# Side-chain swaps in an antibody Fv directed at a Klebsiella pneumoniae isomerase

The target was (4S)-4-hydroxy-5-phosphonooxypentane-2,3-dione isomerase from Klebsiella pneumoniae: MNVTLVEINIKPERVDEFLEVFRANHEGALREPGNLRFDVLQDPEVKTRFFIYEAYKDDEAVLAHKKTPHYLACVEKLEEMMSQPRQKRSFIGLLPQV

The starting binder was an antibody Fv: VH: QVQLQESGPGLVKPSETLSLTCTVSGFSSDFYLDHWVRQAPGKGLEWLGVIYPTEYTVYNTPFTSRLTISVDTSKNQFSLKLSSVTAADTAVYYCARKELKYSIHWGQGTLVTVSS VL: EIVLTQSPDFQSVTPKEKVTITCRASQSVISFLHWYQQKPDQSPKLLIKHASTLQSGIPSRFSGSGSGTDFTLTINSLEAEDAATYYCQQTFDEVRTFGQGTKLEIK

Co-folded model of the target and the binder:
């Protein structure tokens, strides 16, 4: 299981727009056969900071996700909204077993 | 610096297929969107469609049955085919490449006339 | 399809005056609305991106505002070179659309 935690920092004036931009990618990701989890999280103390908790069956599923229309549209829009580049940490998902 | 140039026939007969190619020169980022836009004489801009580096395409609704946009990444080119043309398809056709950070580059435009 | 309706279609203006052009979207585009300038026999030129961000190299007399469905392009102290047709474009929907255009002429 390929697990990634993605930190996304949004320009203060664009924070209210984030969920509207990201909703299509979230819904699209959940429909992908290789997707196991796609959680969109906001830091309760730093409202400009978001995390995406992503889990995919394998690396091929991650590559497939990055080719989808919903991913490509999200990246295009997100680029104009971020205050800094996305930061990510990757993990091998051990539990739950899938 | 990215530069775009449209090429193709300036005259197309009714019911035939309009075919244009956009050649892109210069360095471009790994993620970009390639667009076709047209403008009939004395009219406004009309967005036709887009192709992604993954070859995913989106077409403007009236054109979904007639329009094909394709890429040839080995030649750094993307193309437009519009089938079953009529006089209403007479326009200046523009290609454009949009890169990340809203860097957009336009071709000069090429007039295509549909006439018998 | 998201329809963009500009107002006015045409305006004749005196140099040094303030010009306001509006764009209304048939549904929310959030801030994914852009303004283009087009002079005769030229390609469109990006002026404003994301409703209010001035493109590099564009004079500061140009500004944009709005979000959701109602957007405005403002030219403060119009200059003769600003005679052109102006288009709004939305990129929120995967099917992009342009407004019908606003032609500005100088008196």
């Amino acid at each position: 299981m390929n697990v990634t935690l993605v930190e996304i920092n949004i320009k203060p004036e664009r924070v209210d727009e984030f969920l509207e931009v990201f909703r299509a990618n979230h819904e699209g990701a959940l429909r992908e056969p290789g997707n196991l989890r796609f959680d969109v999280l906001q830091d309760p103390e730093v409202k400009t900071r978001f995390f995406i908790y992503e889990a995919y069956k394998d690396d091929e599923a991650v590559l497939a996700h990055k080719k989808t229309p919903h991913y490509l549209a999200c990246v295009e829009k997100l680029e104009e909204m971020m205050s800094q580049p996305r930061q990510k940490r990757s993990f091998i998902g051990l539990l739950p077993q899938v | 610096q990215v530069q775009l140039q449209e090429s193709g026939p300036g005259l197309v007969k009714p019911s035939e297929t309009l075919s244009l190619t956009c050649t892109v020169s210069g360095f471009s980022s790994d993620f970009y969107l390639d667009h076709w836009v047209r403008q009939a004489p004395g009219k406004g801009l009309e967005w036709l469609g887009v192709i992604y580096p993954t070859e995913y395409t989106v077409y403007n609704t009236p054109f979904t049955s007639r329009l094909t946009i394709s890429v040839d990444t080995s030649k750094n080119q993307f193309s437009l085919k519009l089938s079953s043309v009529t006089a209403a398809d007479t326009a200046v056709y523009y290609c454009a490449r949009k890169e990340l950070k809203y860097s957009i580059h336009w071709g000069q435009g090429t007039l295509v006339t549909v006439s018998s | 399809e998201i329809v963009l309706t500009q107002s006015p279609d045409f305006q004749s203006v005196t140099p040094k005056e303030k010009v306001t052009i509006t764009c209304r979207a048939s549904q929310s585009v959030i801030s994914f609305l852009h303004w283009y300038q087009q002079k005769p026999d030229q390609s469109p030129k990006l002026l404003i991106k994301h409703a209010s961000t001035l493109q590099s190299g564009i004079p500061s007399r140009f500004s944009g505002s709005g979000s959701g469905t109602d957007f405005t392009l403002t030219i403060n102290s119009l200059e003769a070179e600003d005679a052109a047709t102006y288009y709004c474009q939305q990129t929120f929907d995967e099917v992009r659309t342009f407004g019908q255009g606003t032609k500005l002429e100088i008196k």

Numbering runs sequentially along each chain, and residues without a heavy-chain or light-chain label belong to the target. All structures and effects on binding were computed, not measured.

The site was helical, with acidic Glu17, Glu20, Glu76, Glu79 and Glu80, basic Arg14, Lys67 and Lys77, and nonpolar Val21, Pro69, Leu72, Val75 and Met81. Each design was made from, and compared with, the best sequence so far, termed the parent sequence.

Design 1. The predicted effect of heavy-chain L33K and Y52M with light-chain K49I was a reduction in binding. Heavy-chain Leu33 had rested against Glu76 and heavy-chain Tyr52 against Leu72, while light-chain Lys49, in the framework, had no stable contact. The variant could not be placed reliably, and no single swap could be blamed.

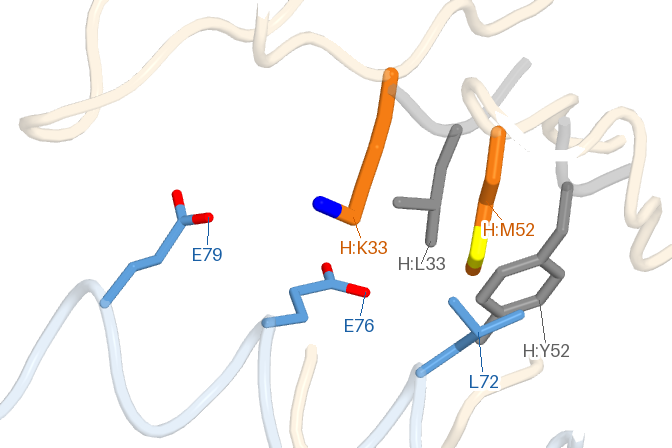
Heavy-chain Y52M and L33K are shown with Leu72, Glu76 and Glu79, with old side chains gray, new ones orange and target residues blue. Each close-up shows one of several predicted models, with close polar atoms joined by dashes; the text counts only contacts that most of the models share.

Design 2. Heavy-chain Y102S with light-chain F32Y and T91D weakened predicted affinity. Heavy-chain Tyr102 had contacted Glu80, light-chain Phe32 had covered Val21 and Lys77, and light-chain Thr91 had grazed Lys77. Added polarity near Val21 may have been costly, but the new binding geometry was uncertain.

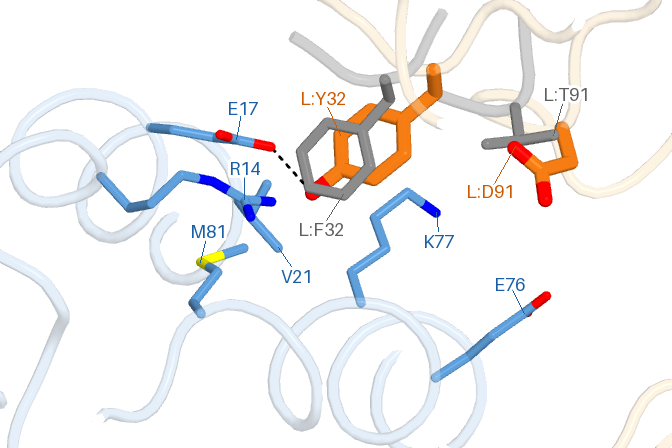
Light-chain F32Y and T91D are shown with Arg14, Glu17, Val21, Glu76, Lys77 and Met81.

Design 3. The binder carrying heavy-chain Y102R and light-chain V95P probably underperformed the parent sequence in modelled binding. Heavy-chain Tyr102, in CDR-H3, had lain against Glu80 and made a backbone hydrogen bond to it; light-chain Val95, in CDR-L3, had no persistent contact. No dependable pose emerged to explain the result.

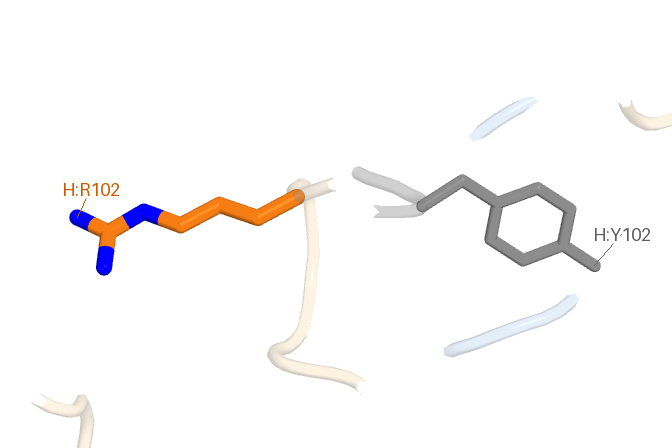
Heavy-chain Y102R is shown with the old binder overlaid on the new pose and no target residue near enough to draw.

Design 4. The heavy-chain K101G variant looked like neither a better nor a worse predicted binder than the parent sequence. Heavy-chain Lys101 had made a backbone hydrogen bond to Glu80, which suggested that its side chain was dispensable, although the variant's contacts remained unresolved.

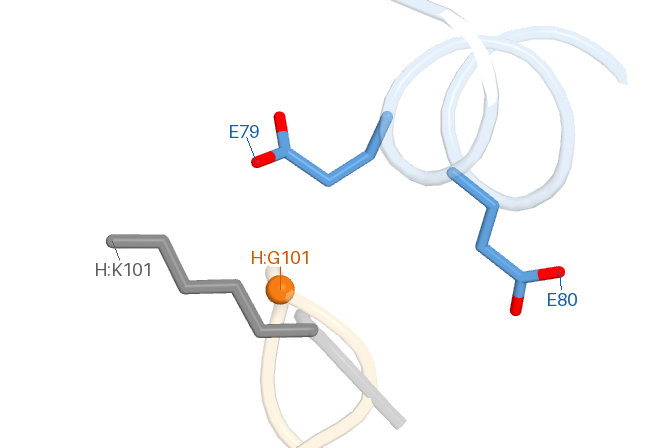
Heavy-chain K101G is shown with Glu79 and Glu80.

Design 5. What heavy-chain F31I and light-chain K49H produced was weaker predicted binding. Heavy-chain Phe31, in CDR-H1, had leaned on Glu76, whereas light-chain Lys49 had no regular partner. Without a reliable pose, loss of the ring could not be separated from the framework change.

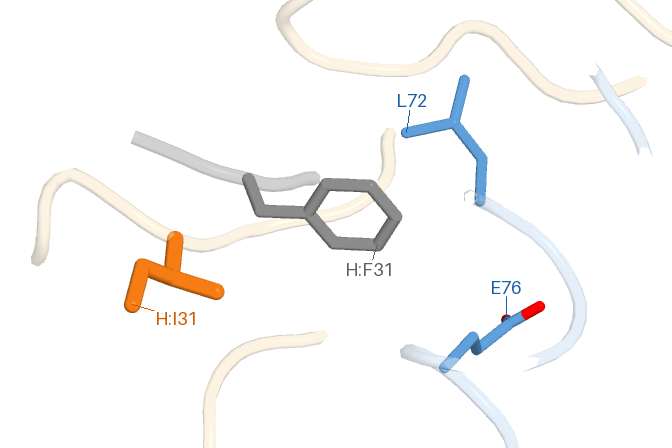
Heavy-chain F31I is shown with Leu72 and Glu76.

Design 6. The heavy-chain K101R variant was computed to be about as good a binder as the parent sequence. The backbone bond to Glu80 gave way to a glancing contact with Met82. Hydrogen bonds to Lys11 and Arg14 appeared elsewhere, perhaps offsetting lost packing on Leu72 and Glu80. The starting Fv remained the parent sequence.

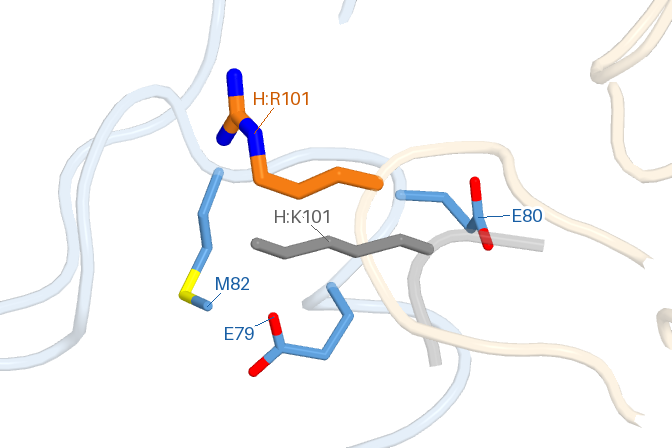
Heavy-chain K101R is shown with Glu79, Glu80 and Met82.

Design 7. The effect of light-chain I30L and S31R on predicted binding was an improvement. In CDR-L1, the leucine preserved packing against Glu17 and Glu20. The serine had hydrogen-bonded to Arg14 and Glu17; the arginine formed a salt bridge with Glu17 and lay against Arg14. The bridge plausibly outweighed both repulsion from Arg14 and the lost contact between heavy-chain Phe31 and Glu76, though neither swap was tested alone. Both were carried forward.

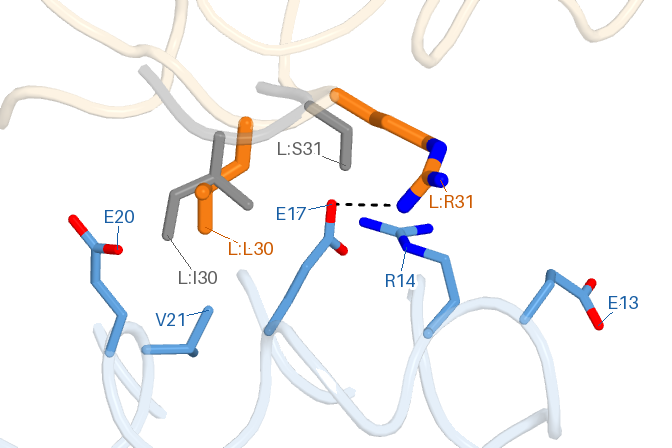
Light-chain S31R and I30L are shown with Glu13, Arg14, Glu17, Glu20 and Val21.

Design 8. Light-chain H50K greatly weakened predicted affinity. The CDR-L2 histidine had both packed against Glu80 and hydrogen-bonded to it, and the lysine variant had no trustworthy pose. Because lysine could in principle pair with glutamate, the ring's shape and bonding geometry seemed to matter more than positive charge.

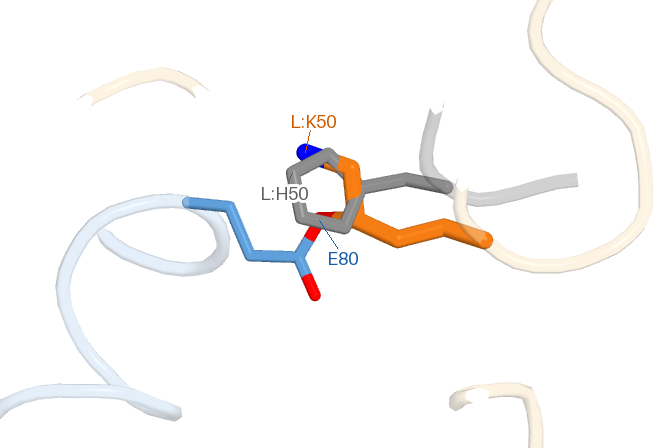
Light-chain H50K is shown with Glu80.

Design 9. The binder carrying heavy-chain S29G outperformed the parent sequence in modelled binding. Neither residue at this CDR-H1 position held a target contact, but light-chain Arg31 gained a backbone hydrogen bond to Glu17 and light-chain Lys49 a salt bridge with Glu80. Glycine's flexibility may have let the Fv settle differently. The swap was retained.

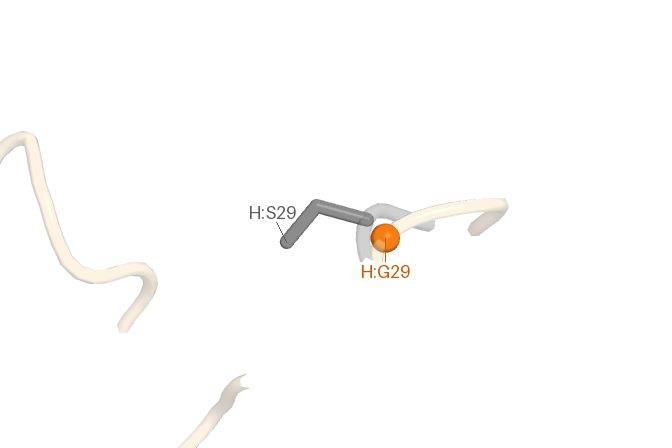
Heavy-chain S29G is shown with no target residue near enough to draw.

Design 10. The variant with heavy-chain L33H and light-chain R31E and F32D looked like a far worse predicted binder than the parent sequence. Heavy-chain Leu33 had contacted Glu76, light-chain Arg31 had paired with Glu17, and light-chain Phe32 had covered Val21, Lys77 and Met81. The new pose was unreliable, but adding carboxylates at an acidic site and removing a well-packed ring were both plausible causes.

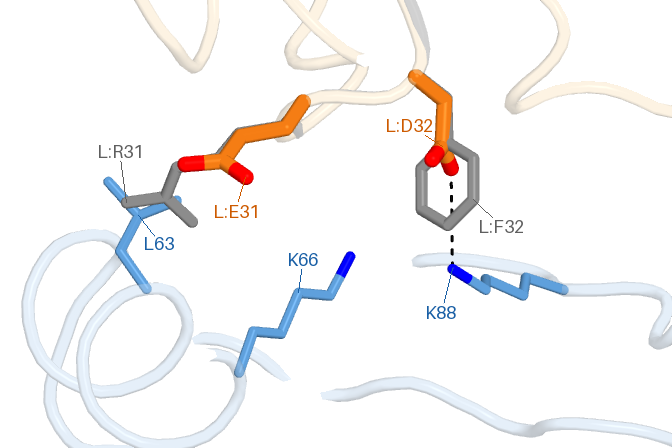
Light-chain R31E and F32D are shown with Leu63, Lys66 and Lys88, with the old binder overlaid on the new pose.

Design 11. What heavy-chain Y102R and light-chain V95P produced in the current parent sequence was tighter predicted binding, unlike in design 3. The tyrosine now only brushed Glu80, so replacing it may have cost less. Neither new residue engaged the target consistently. Heavy-chain Leu100 gained packing on Glu76 and light-chain His50 a hydrogen bond to Arg14, while heavy-chain Tyr52 and Lys98 lost polar bonds to Glu76. These exchanges did not clearly explain the gain. Both swaps were kept.

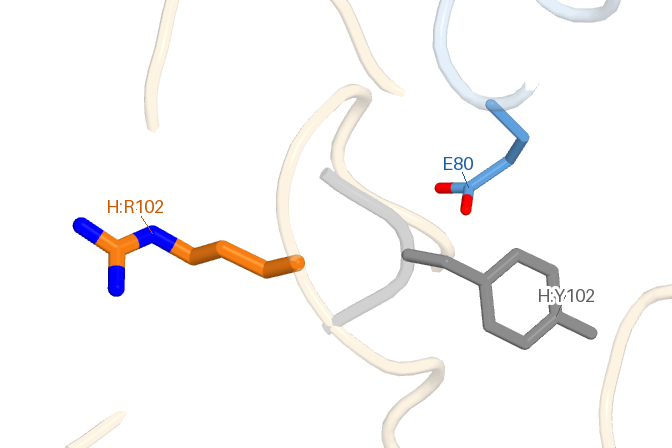
Heavy-chain Y102R is shown with Glu80.

Design 12. The variant with heavy-chain L33G, T54V and S103G was predicted to bind about as well as the parent sequence. Heavy-chain position 33 lost its contact with Glu76, position 54 kept Lys67 but lost Leu72, and position 103 stayed unengaged. Heavy-chain Tyr32 replaced heavy-chain Phe31 against Leu72 and Val75, possibly compensating. The swaps were not retained.

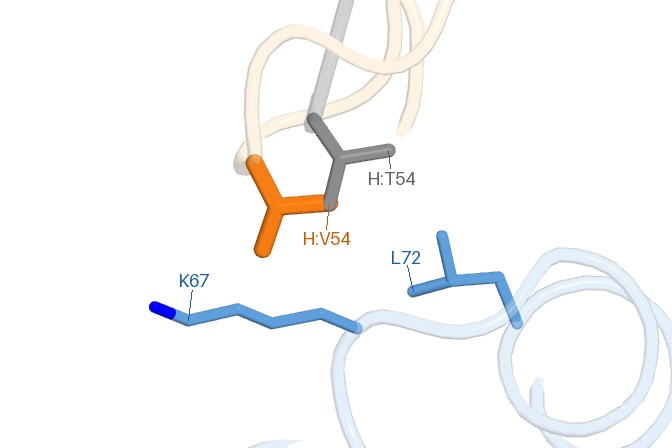
Heavy-chain T54V is shown with Lys67 and Leu72.

Design 13. The predicted effect of heavy-chain F31L and Y52M on binding was neutral. The smaller leucine kept Leu72 but no longer reached Val75, while the methionine kept Leu72 and added Pro69. This patch apparently accepted nonaromatic hydrophobic side chains too. The parent sequence was unchanged.

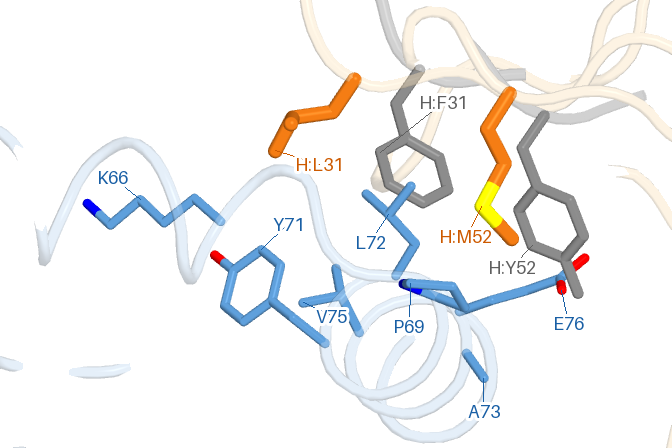
Heavy-chain F31L and Y52M are shown with target residues including Pro69, Leu72, Val75 and Glu76.

Design 14. Heavy-chain S28T and E55G with light-chain R31S sharply weakened predicted affinity. Neither heavy-chain position had a lasting contact before or after. The serine still hydrogen-bonded to Glu17 but lacked the arginine's packing against Arg14 and Glu17, and heavy-chain Phe31 shifted from Leu72 and Val75 to Leu63, Lys66 and Lys67. This fitted a role for the arginine, although the other swaps could have acted indirectly.

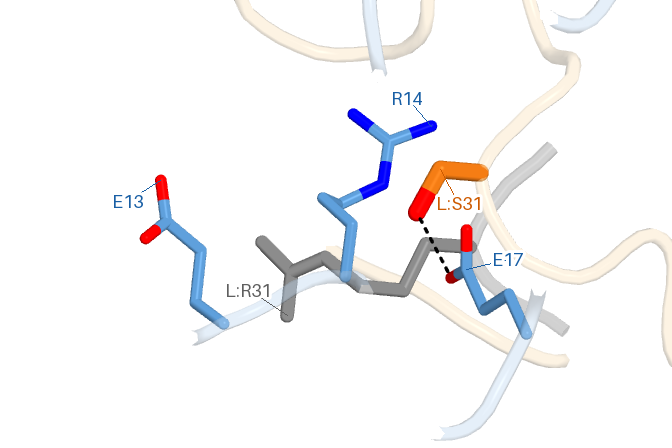
Light-chain R31S is shown with Glu13, Arg14 and Glu17.

Design 15. The binder carrying heavy-chain P53H and T54V with light-chain Q55E outperformed the parent sequence in modelled binding. In CDR-H2, the histidine just reached Leu72, where proline had no stable contact, and the valine preserved threonine's packing on Lys67 and Leu72. Light-chain position 55 stayed unengaged. Some packing was lost elsewhere, but heavy-chain Tyr56 reached Leu72, and salt bridges joined heavy-chain Lys101 to Glu79 and light-chain Arg31 to Glu17. The benefit may therefore have been indirect, and the swaps were kept as a group.

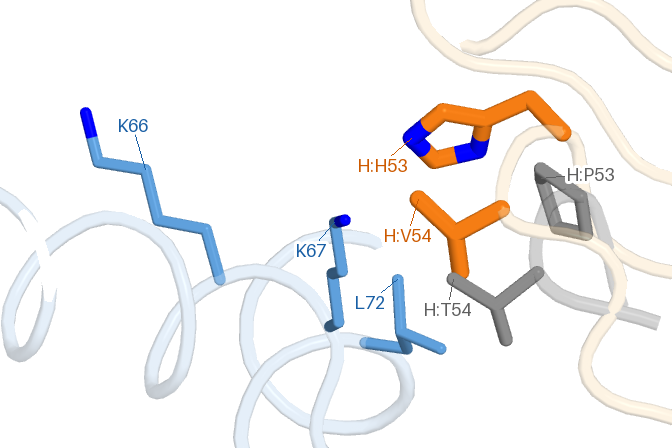
Heavy-chain T54V and P53H are shown with Lys66, Lys67 and Leu72.

Design 15 was the best overall, with a confidently modelled interface and far better predicted binding than the start. It combined heavy-chain S29G, P53H, T54V and Y102R with light-chain I30L, S31R, Q55E and V95P: VH: QVQLQESGPGLVKPSETLSLTCTVSGFSGDFYLDHWVRQAPGKGLEWLGVIYHVEYTVYNTPFTSRLTISVDTSKNQFSLKLSSVTAADTAVYYCARKELKRSIHWGQGTLVTVSS VL: EIVLTQSPDFQSVTPKEKVTITCRASQSVLRFLHWYQQKPDQSPKLLIKHASTLESGIPSRFSGSGSGTDFTLTINSLEAEDAATYYCQQTFDEPRTFGQGTKLEIK

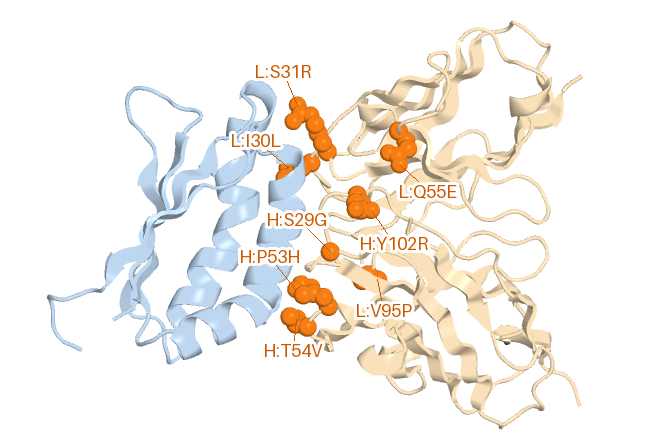
The final complex is shown with the target pale blue, the binder pale orange and side chains that differ from the start as orange spheres.

The predictions favored nonpolar or aromatic side chains at heavy-chain positions 31, 52, 54, 56 and 100, covering the patch around Pro69, Leu72 and Val75. They also favored an aliphatic residue at light-chain position 30 against Glu17 and Glu20, light-chain Phe32 over Val21, Lys77 and Met81, and light-chain His50 against Glu80. Light-chain Phe92 on Lys77 was never varied.

Basic side chains met the glutamates: light-chain Arg31 at Glu17, light-chain Arg96 at Glu76 and heavy-chain Lys101 at Glu79, although the last had been replaceable in the starting Fv. The predictions disfavored lysine at light-chain position 50 and, within combined swaps, acidic residues at light-chain positions 31 and 32 or a return to serine at 31. Swaps without direct contacts could also improve predicted binding, but their value could depend on the parent sequence.